Changing a minibinder against a PemK/MazF family toxin, one residue at a time

The target is a type II toxin-antitoxin system PemK/MazF family toxin from Actinomycetes.

Target sequence: MSNRFFRGQIWAATLPGLSEEEFYLVISQNPRNHGLGTALVVRITSKVKPDLASIVRIPAGEPVRGRVLCDDIEEMRDADAHRLLGAFSPLTMRMVSRALRVALALD

Starting binder sequence: SLEEEVEMARENAKKVGIPAYLKLLNLGEDPDQIAEVAKLMTDEEYAEFLKSAPKKGPWAEVKEIVKKARA

Folding the sequences together gives this model.
């Protein structure tokens, strides 16, 4: 079973039912990605968005720019993913983790 | 164990064709966890990280944590 997804990766992908390629951040834990061969992801956008605690502004020095929409969780399958763009640092992922807790009302 | 997670991360990095440090340094998110993983990096992984990691932003902060842990 091919498993190429790990938490923190950024993929260009076209999800089912969508016509446009978008950038997605893998947020799911590595044992789950490995076992199921899919990833839970959140969308990265260059569009202006409200300042919400569930939206992360990507720091300088990361592979992509824009905002991570941590309330917009989707499943990405192997066939949906086109190319790996890089991976966020663990410190940026810490920001994402905090935003996910807000989005999911965990705490 | 952390050693087991590190080895799994190495195996997965080989499968997808990325540097191992990208997976290793994402096993933990807080500075202490990053430092623990850094101590388990091989000298080759550490050298590639120093060469390849961005010089600005959060990766620069990660670089300082890793250097301190391995000093």
């Amino acid at each position: 079973m091919s498993n190429r997804f790990f938490r923190g990766q950024i993929w260009a992908a076209t999800l089912p039912g969508l016509s446009e390629e978008e950038f997605y951040l893998v947020i799911s834990q590595n044992p789950r990605n490995h076992g199921l061969g899919t990833a839970l992801v959140v969308r990265i956008t260059s569009k202006v968005k409200p300042d919400l605690a569930s939206i992360v502004r990507i720091p300088a020095g990361e592979p992509v720019r824009g905002r991570v929409l941590c309330d917009d969780i989707e499943e990405m399958r192997d066939a949906d993913a086109h190319r790996l763009l890089g991976a966020f640092s663990p410190l940026t992922m810490r920001m994402v983790s905090r935003a996910l807790r807000v989005a999911l009302a965990l705490d | 164990s952390l050693e087991e997670e590190v080895e799994m991360a190495r195996e997965n990095a080989k499968k997808v064709g990325i540097p191992a440090y990208l997976k290793l340094l994402n096993l933990g998110e807080d500075p202490d966890q990053i430092a623990e993983v850094a101590k388990l990096m091989t000298d080759e992984e550490y050298a590639e990280f120093l060469k390849s990691a961005p010089k600005k932003g959060p990766w620069a902060e990660v670089k300082e944590i890793v250097k301190k842990a391995r000093a």

All structures and outcomes here are computed predictions, and none has been tested by experiment.

The first variant changes the binder's N to L at position 12, in helix 1, where the asparagine has no stable contact with the target. Computed binding goes down, so the starting design remains the incumbent, the best design so far and the basis for the next change. The variant cannot be placed reliably on the target, which leaves the cause unclear.

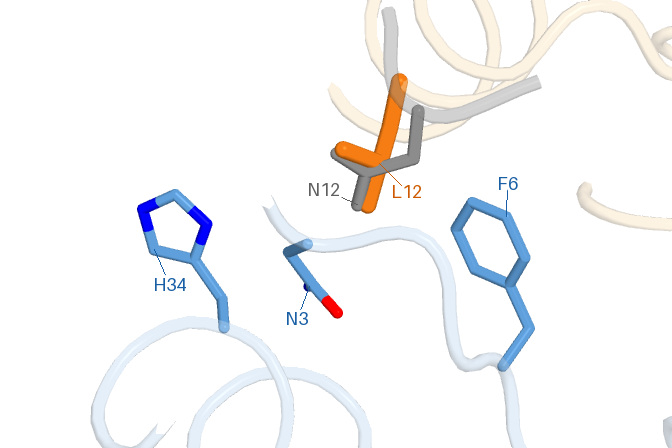
N to L at position 12 near target N3, F6 and H34, with the old side chain gray, the new one orange and target residues blue. Dashes in these pictures mark polar contacts in a single prediction; a bond that most other predictions lack is treated as absent in the text.

Next is N to G at position 26, in helix 2, where the asparagine hydrogen-bonds to the backbone of target F88. The change is predicted to be damaging. No dependable binding mode emerges, plausibly because glycine has no side chain to make that bond.

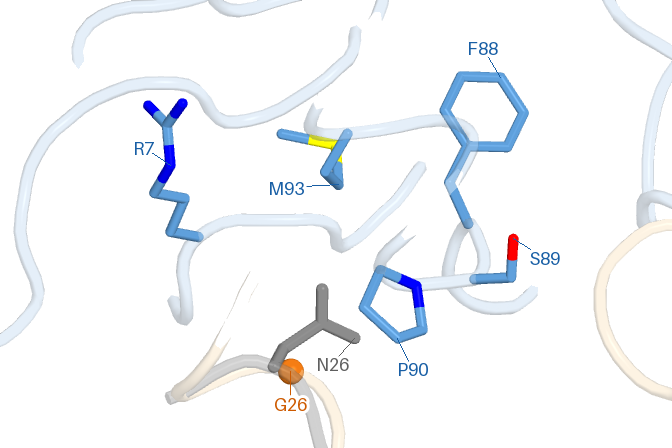
N to G at position 26, with target R7, F88 and P90.

Another variant changes N to F at position 26, replacing the same partner of target F88. It ranks lower, and its placement is also uncertain. Since both a tiny residue and a bulky one lose, this site probably calls for the hydrogen bonding of an amide.

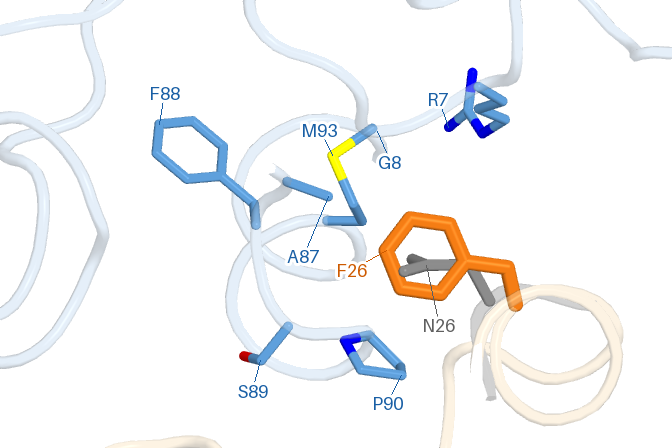
N to F at position 26, with target R7, F88 and M93.

P to V at position 54 alters a loop proline that only grazes target G61. Predicted affinity falls. The complex is too uncertain to interpret, though proline's rigidity may help shape the binder's loop.

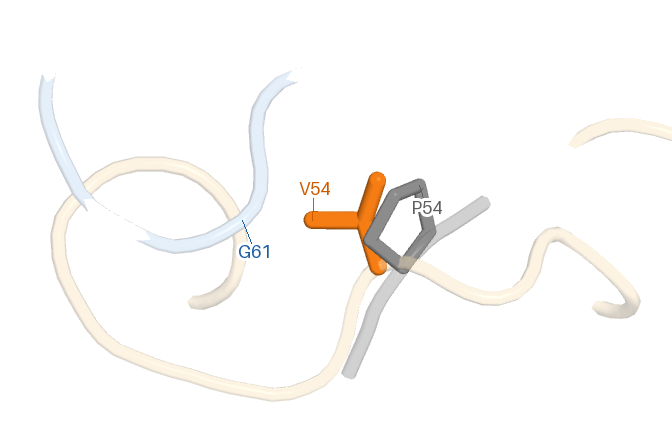
P to V at position 54, overlaid on the earlier design's pose near target G61.

In helix 5, K to R at position 63 replaces a lysine with no lasting target contact. This is computed to be favorable, and R63 enters the incumbent. The arginine keeps the positive charge and finds no consistent partner either, so contacts do not explain the gain.

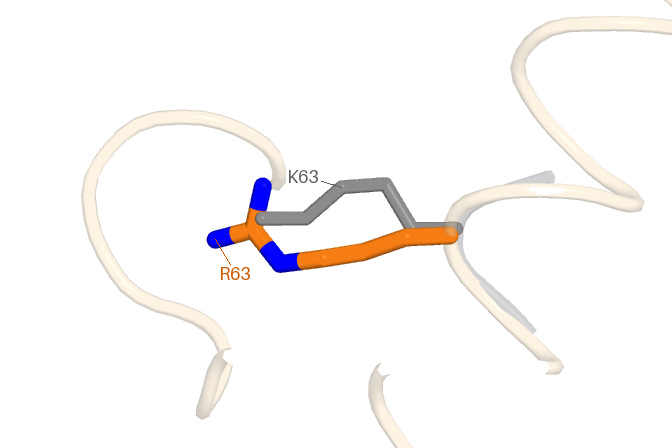
K to R at position 63, with no target residue near enough to draw.

P to V at position 58, also in helix 5, changes a residue resting against target P59 and E62. Predicted affinity rises, and V58 is kept. Valine retains both contacts, reaches target L91 and forms a backbone-to-backbone hydrogen bond with target A60, while binder D30 now meets target R94. Unlike proline, valine has a backbone NH to donate, which may account for the new bond and part of the gain.

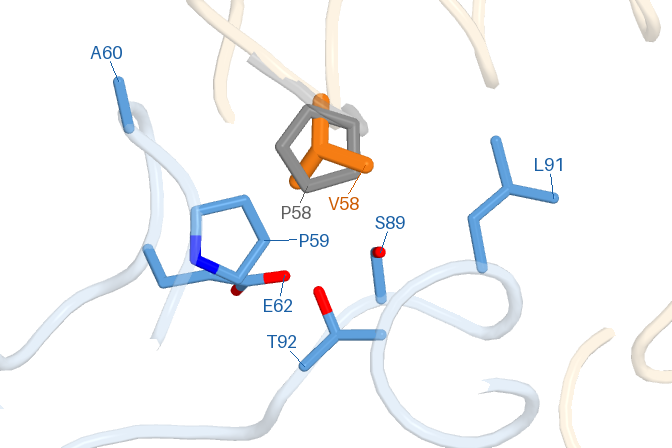
P to V at position 58, with target P59, A60, E62 and L91.

K to A at position 23 shortens a helix 2 side chain that, in the incumbent, just brushes target N30 and H34. Computed binding goes up sharply, and A23 is carried forward. The alanine sits against target F6. A small nonpolar group likely lets the helix settle on this aromatic ring more comfortably than a long, charged one does.

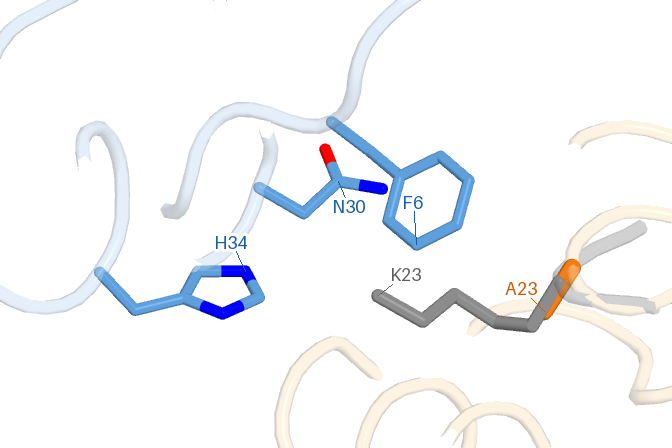
K to A at position 23, with target F6, N30 and H34.

The next change is W to T at position 59, in helix 5. The tryptophan hydrogen-bonds to target E62 and lies across target F88, S89 and P90. The variant ranks far lower. It has no trustworthy bound arrangement, presumably because threonine is too small to span that surface.

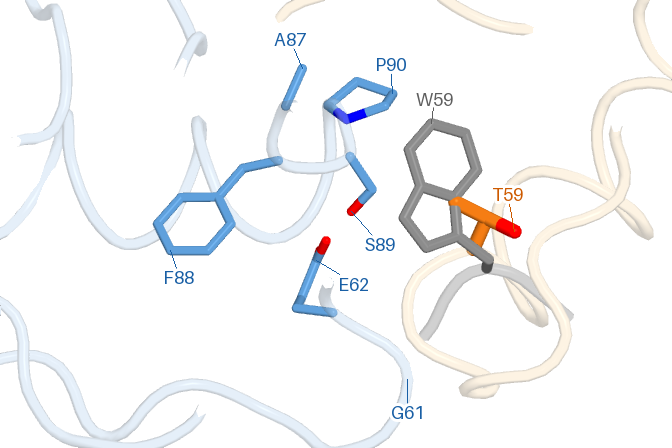
W to T at position 59, overlaid on the earlier design's pose with target E62, F88, S89 and P90.

W to Y at position 59 offers the same target patch a different aromatic ring. Predicted affinity falls steeply. Tyrosine keeps only the contact with target S89. Binder I18 picks up target L84, and binder N26 gives up its current target partners, F6, N30 and the R7 backbone, for the F88 backbone. The two replacements suggest that tryptophan's broad ring and hydrogen-bonding NH help seat the whole binder.

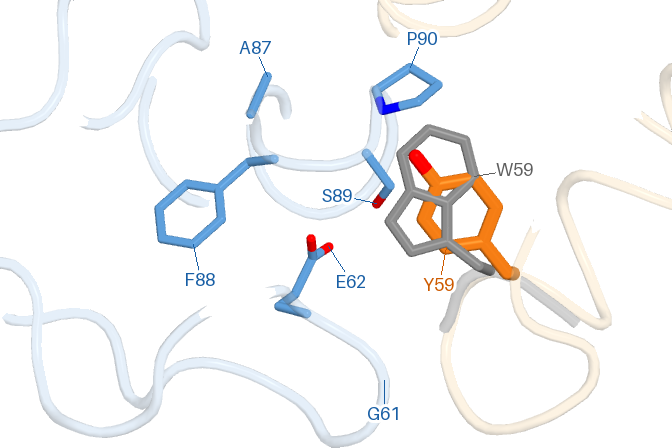
W to Y at position 59, with target E62, F88, S89 and P90.

I to A at position 65 trims a helix 5 residue in glancing contact with target L91. The result is computed to be unfavorable. Alanine makes no persistent target contact, and the lost bulk may also loosen the binder's own packing.

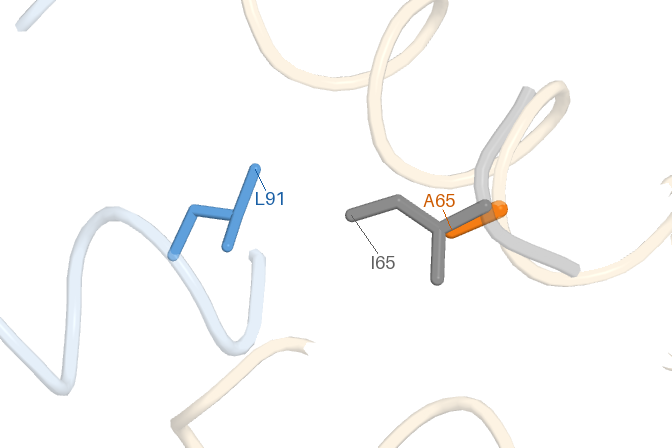
I to A at position 65, with target L91.

D to V at position 30 replaces a loop aspartate lying against target R94. Computed binding goes down a long way. Valine still touches that arginine, but binder N26 loses target F6, N30 and the R7 backbone. An acidic residue probably suits the positive neighbor better, and it may also hold the loop in a shape that positions N26.

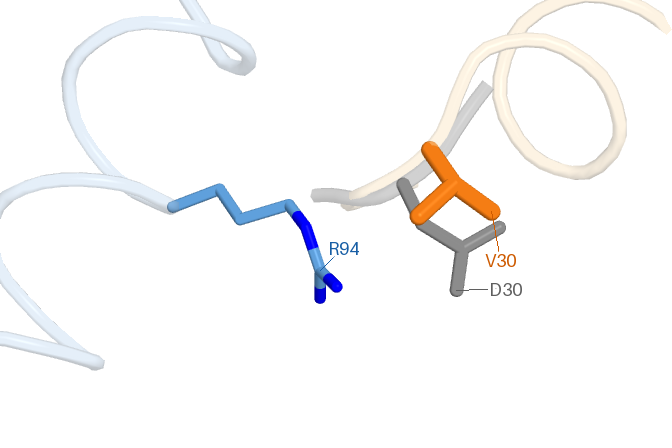
D to V at position 30, with target R94.

In helix 5, V to I at position 62 adds a carbon to a side chain nestled against target P90 and L91. This is predicted to be severely damaging. The binder no longer has a well-defined position, hinting that the site has little spare room.

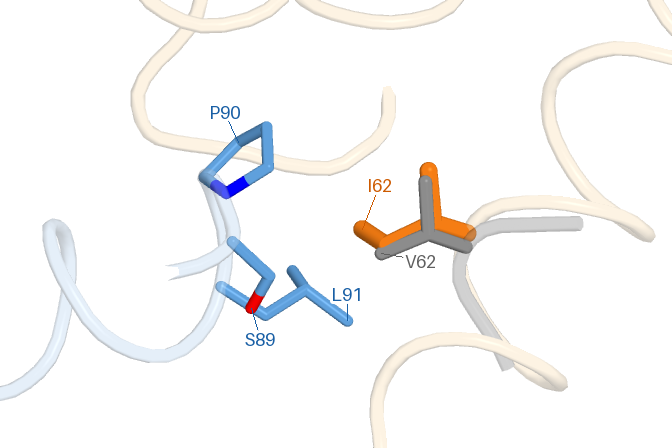
V to I at position 62, with target S89, P90 and L91.

I to M at position 34 changes a helix 3 residue that also presses on target P90 and L91. The variant ranks much lower. Methionine keeps both contacts, although binder D30 parts from target R94. The contacts explain little of so large a drop; perhaps the stiffer, branched isoleucine braces this region better.

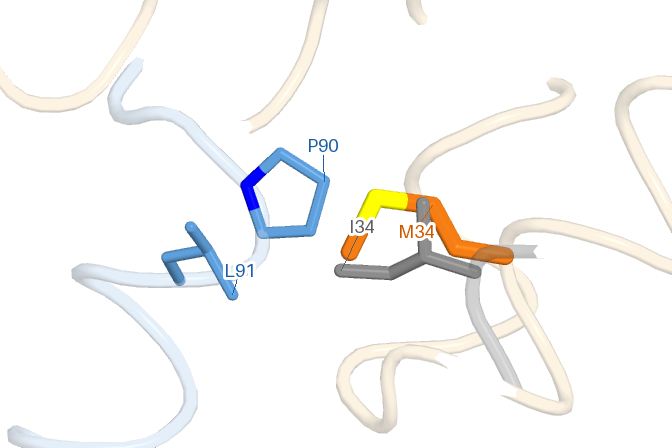
I to M at position 34, with target P90 and L91.

Then comes E to L at position 29. This loop glutamate forms a salt bridge with target R7, hydrogen-bonds to target S97 and leans on target M93 and R94. The change is computed to be strongly unfavorable. Leucine touches only target P90, while binder N26 loses target F6 and N30, and binder N12 gains target F6. The likely cause is the missing carboxylate, since a hydrocarbon side chain can make neither polar interaction.

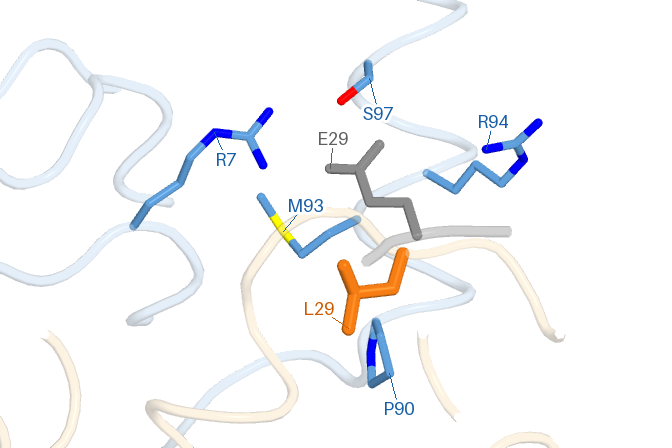
E to L at position 29, with target R7, P90, M93, R94 and S97.

N to P at position 12 replaces an asparagine that by now rests on target H34. The change is predicted to be tolerated, ranking about level, and the incumbent keeps N12. Proline contacts target F6 and H34, while binder N26 trades target F6 and N30 for a hydrogen bond to the target's F88 backbone. These gains and losses may cancel.

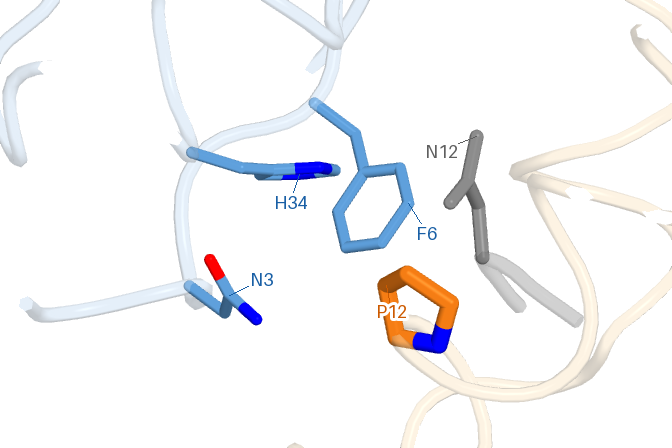
N to P at position 12, with target N3, F6 and H34.

V to Y at position 62 puts an aromatic ring where valine meets target P90 and L91. Predicted affinity falls markedly, and no convincing complex forms. With isoleucine and tyrosine both losing, crowding is the simplest inference.

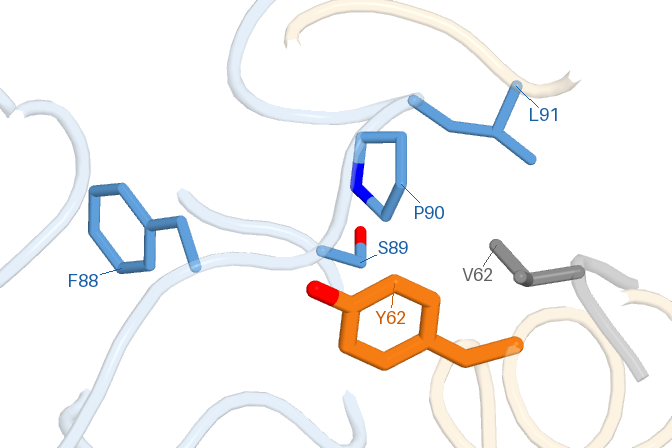
V to Y at position 62, with target F88, S89, P90 and L91.

L to I at position 22 moves the branch point of a helix 2 side chain that skims target F6 and A87. Computed binding goes down. Isoleucine keeps only a faint contact with target A87, and binder N26 loses its hydrogen bond to target N30. That bond also disappears in the tolerated proline variant, so side-chain shape may matter more here.

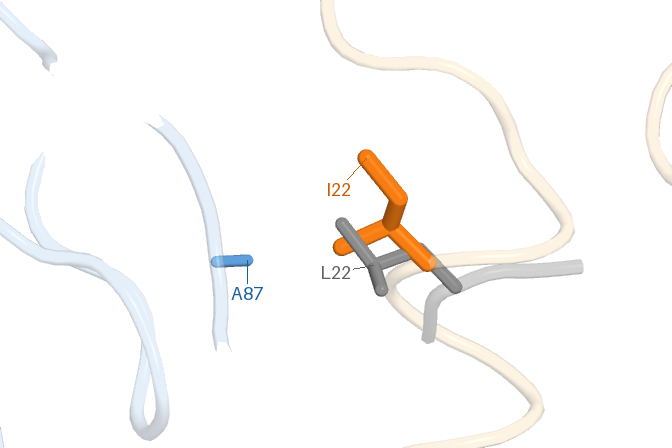
L to I at position 22, with target A87.

N to L at position 12 is now made on the current incumbent, whose asparagine touches target H34. The change is predicted to be advantageous, and L12 is kept. Leucine lies against target F6 and N30, and binder P31 gains contact with target L91. The same change ranks lower on the starting design, so the intervening changes have probably brought helix 1 to where a nonpolar side chain can use the target's F6 ring.

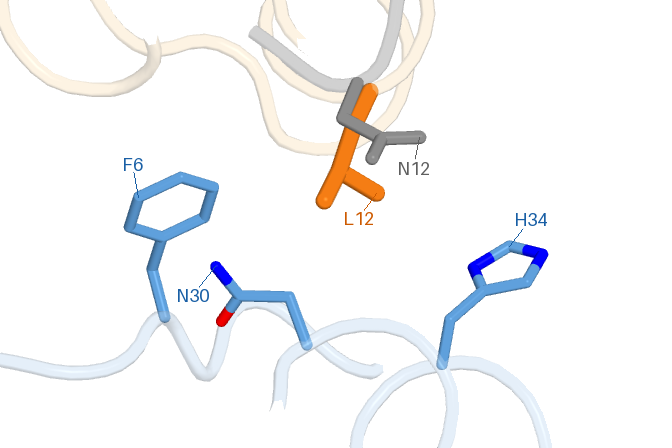
N to L at position 12, with target F6, N30 and H34.

This variant is the best overall, combining L12, A23, V58 and R63. It ranks far higher than the start, and its interface is predicted with confidence.

Final binder sequence: SLEEEVEMARELAKKVGIPAYLALLNLGEDPDQIAEVAKLMTDEEYAEFLKSAPKKGVWAEVREIVKKARA

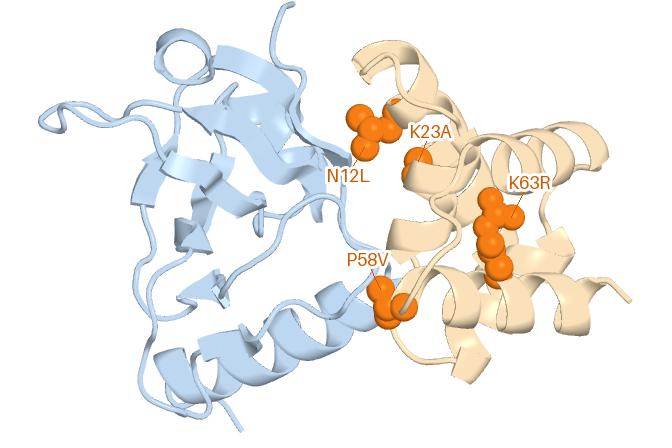
The final complex, with the target pale blue, the binder pale orange and side chains that differ from the start as orange spheres.

The predictions favor a binder that covers two nonpolar patches on this target. Around target F6, they prefer a small alanine at binder position 23, leucine over isoleucine at 22 and, once the other changes are present, leucine at 12. On target P90 and L91, they prefer the branched side chains of binder I34 and V62. Beside these, binder V58 adds packing and a backbone hydrogen bond to target A60, and binder W59 covers target F88 and S89 while bonding to target E62.

The favored polar residues are binder E29 facing target R7 and S97, binder D30 beside target R94, and binder N26 bonding to target N30 and the R7 backbone. Binder P54, R63 and I65 are also preferred, despite little or no target contact. The predictions argue against making positions 26, 29 or 30 nonpolar, shrinking the tryptophan at 59, enlarging the valine at 62 or putting a flexible methionine at 34.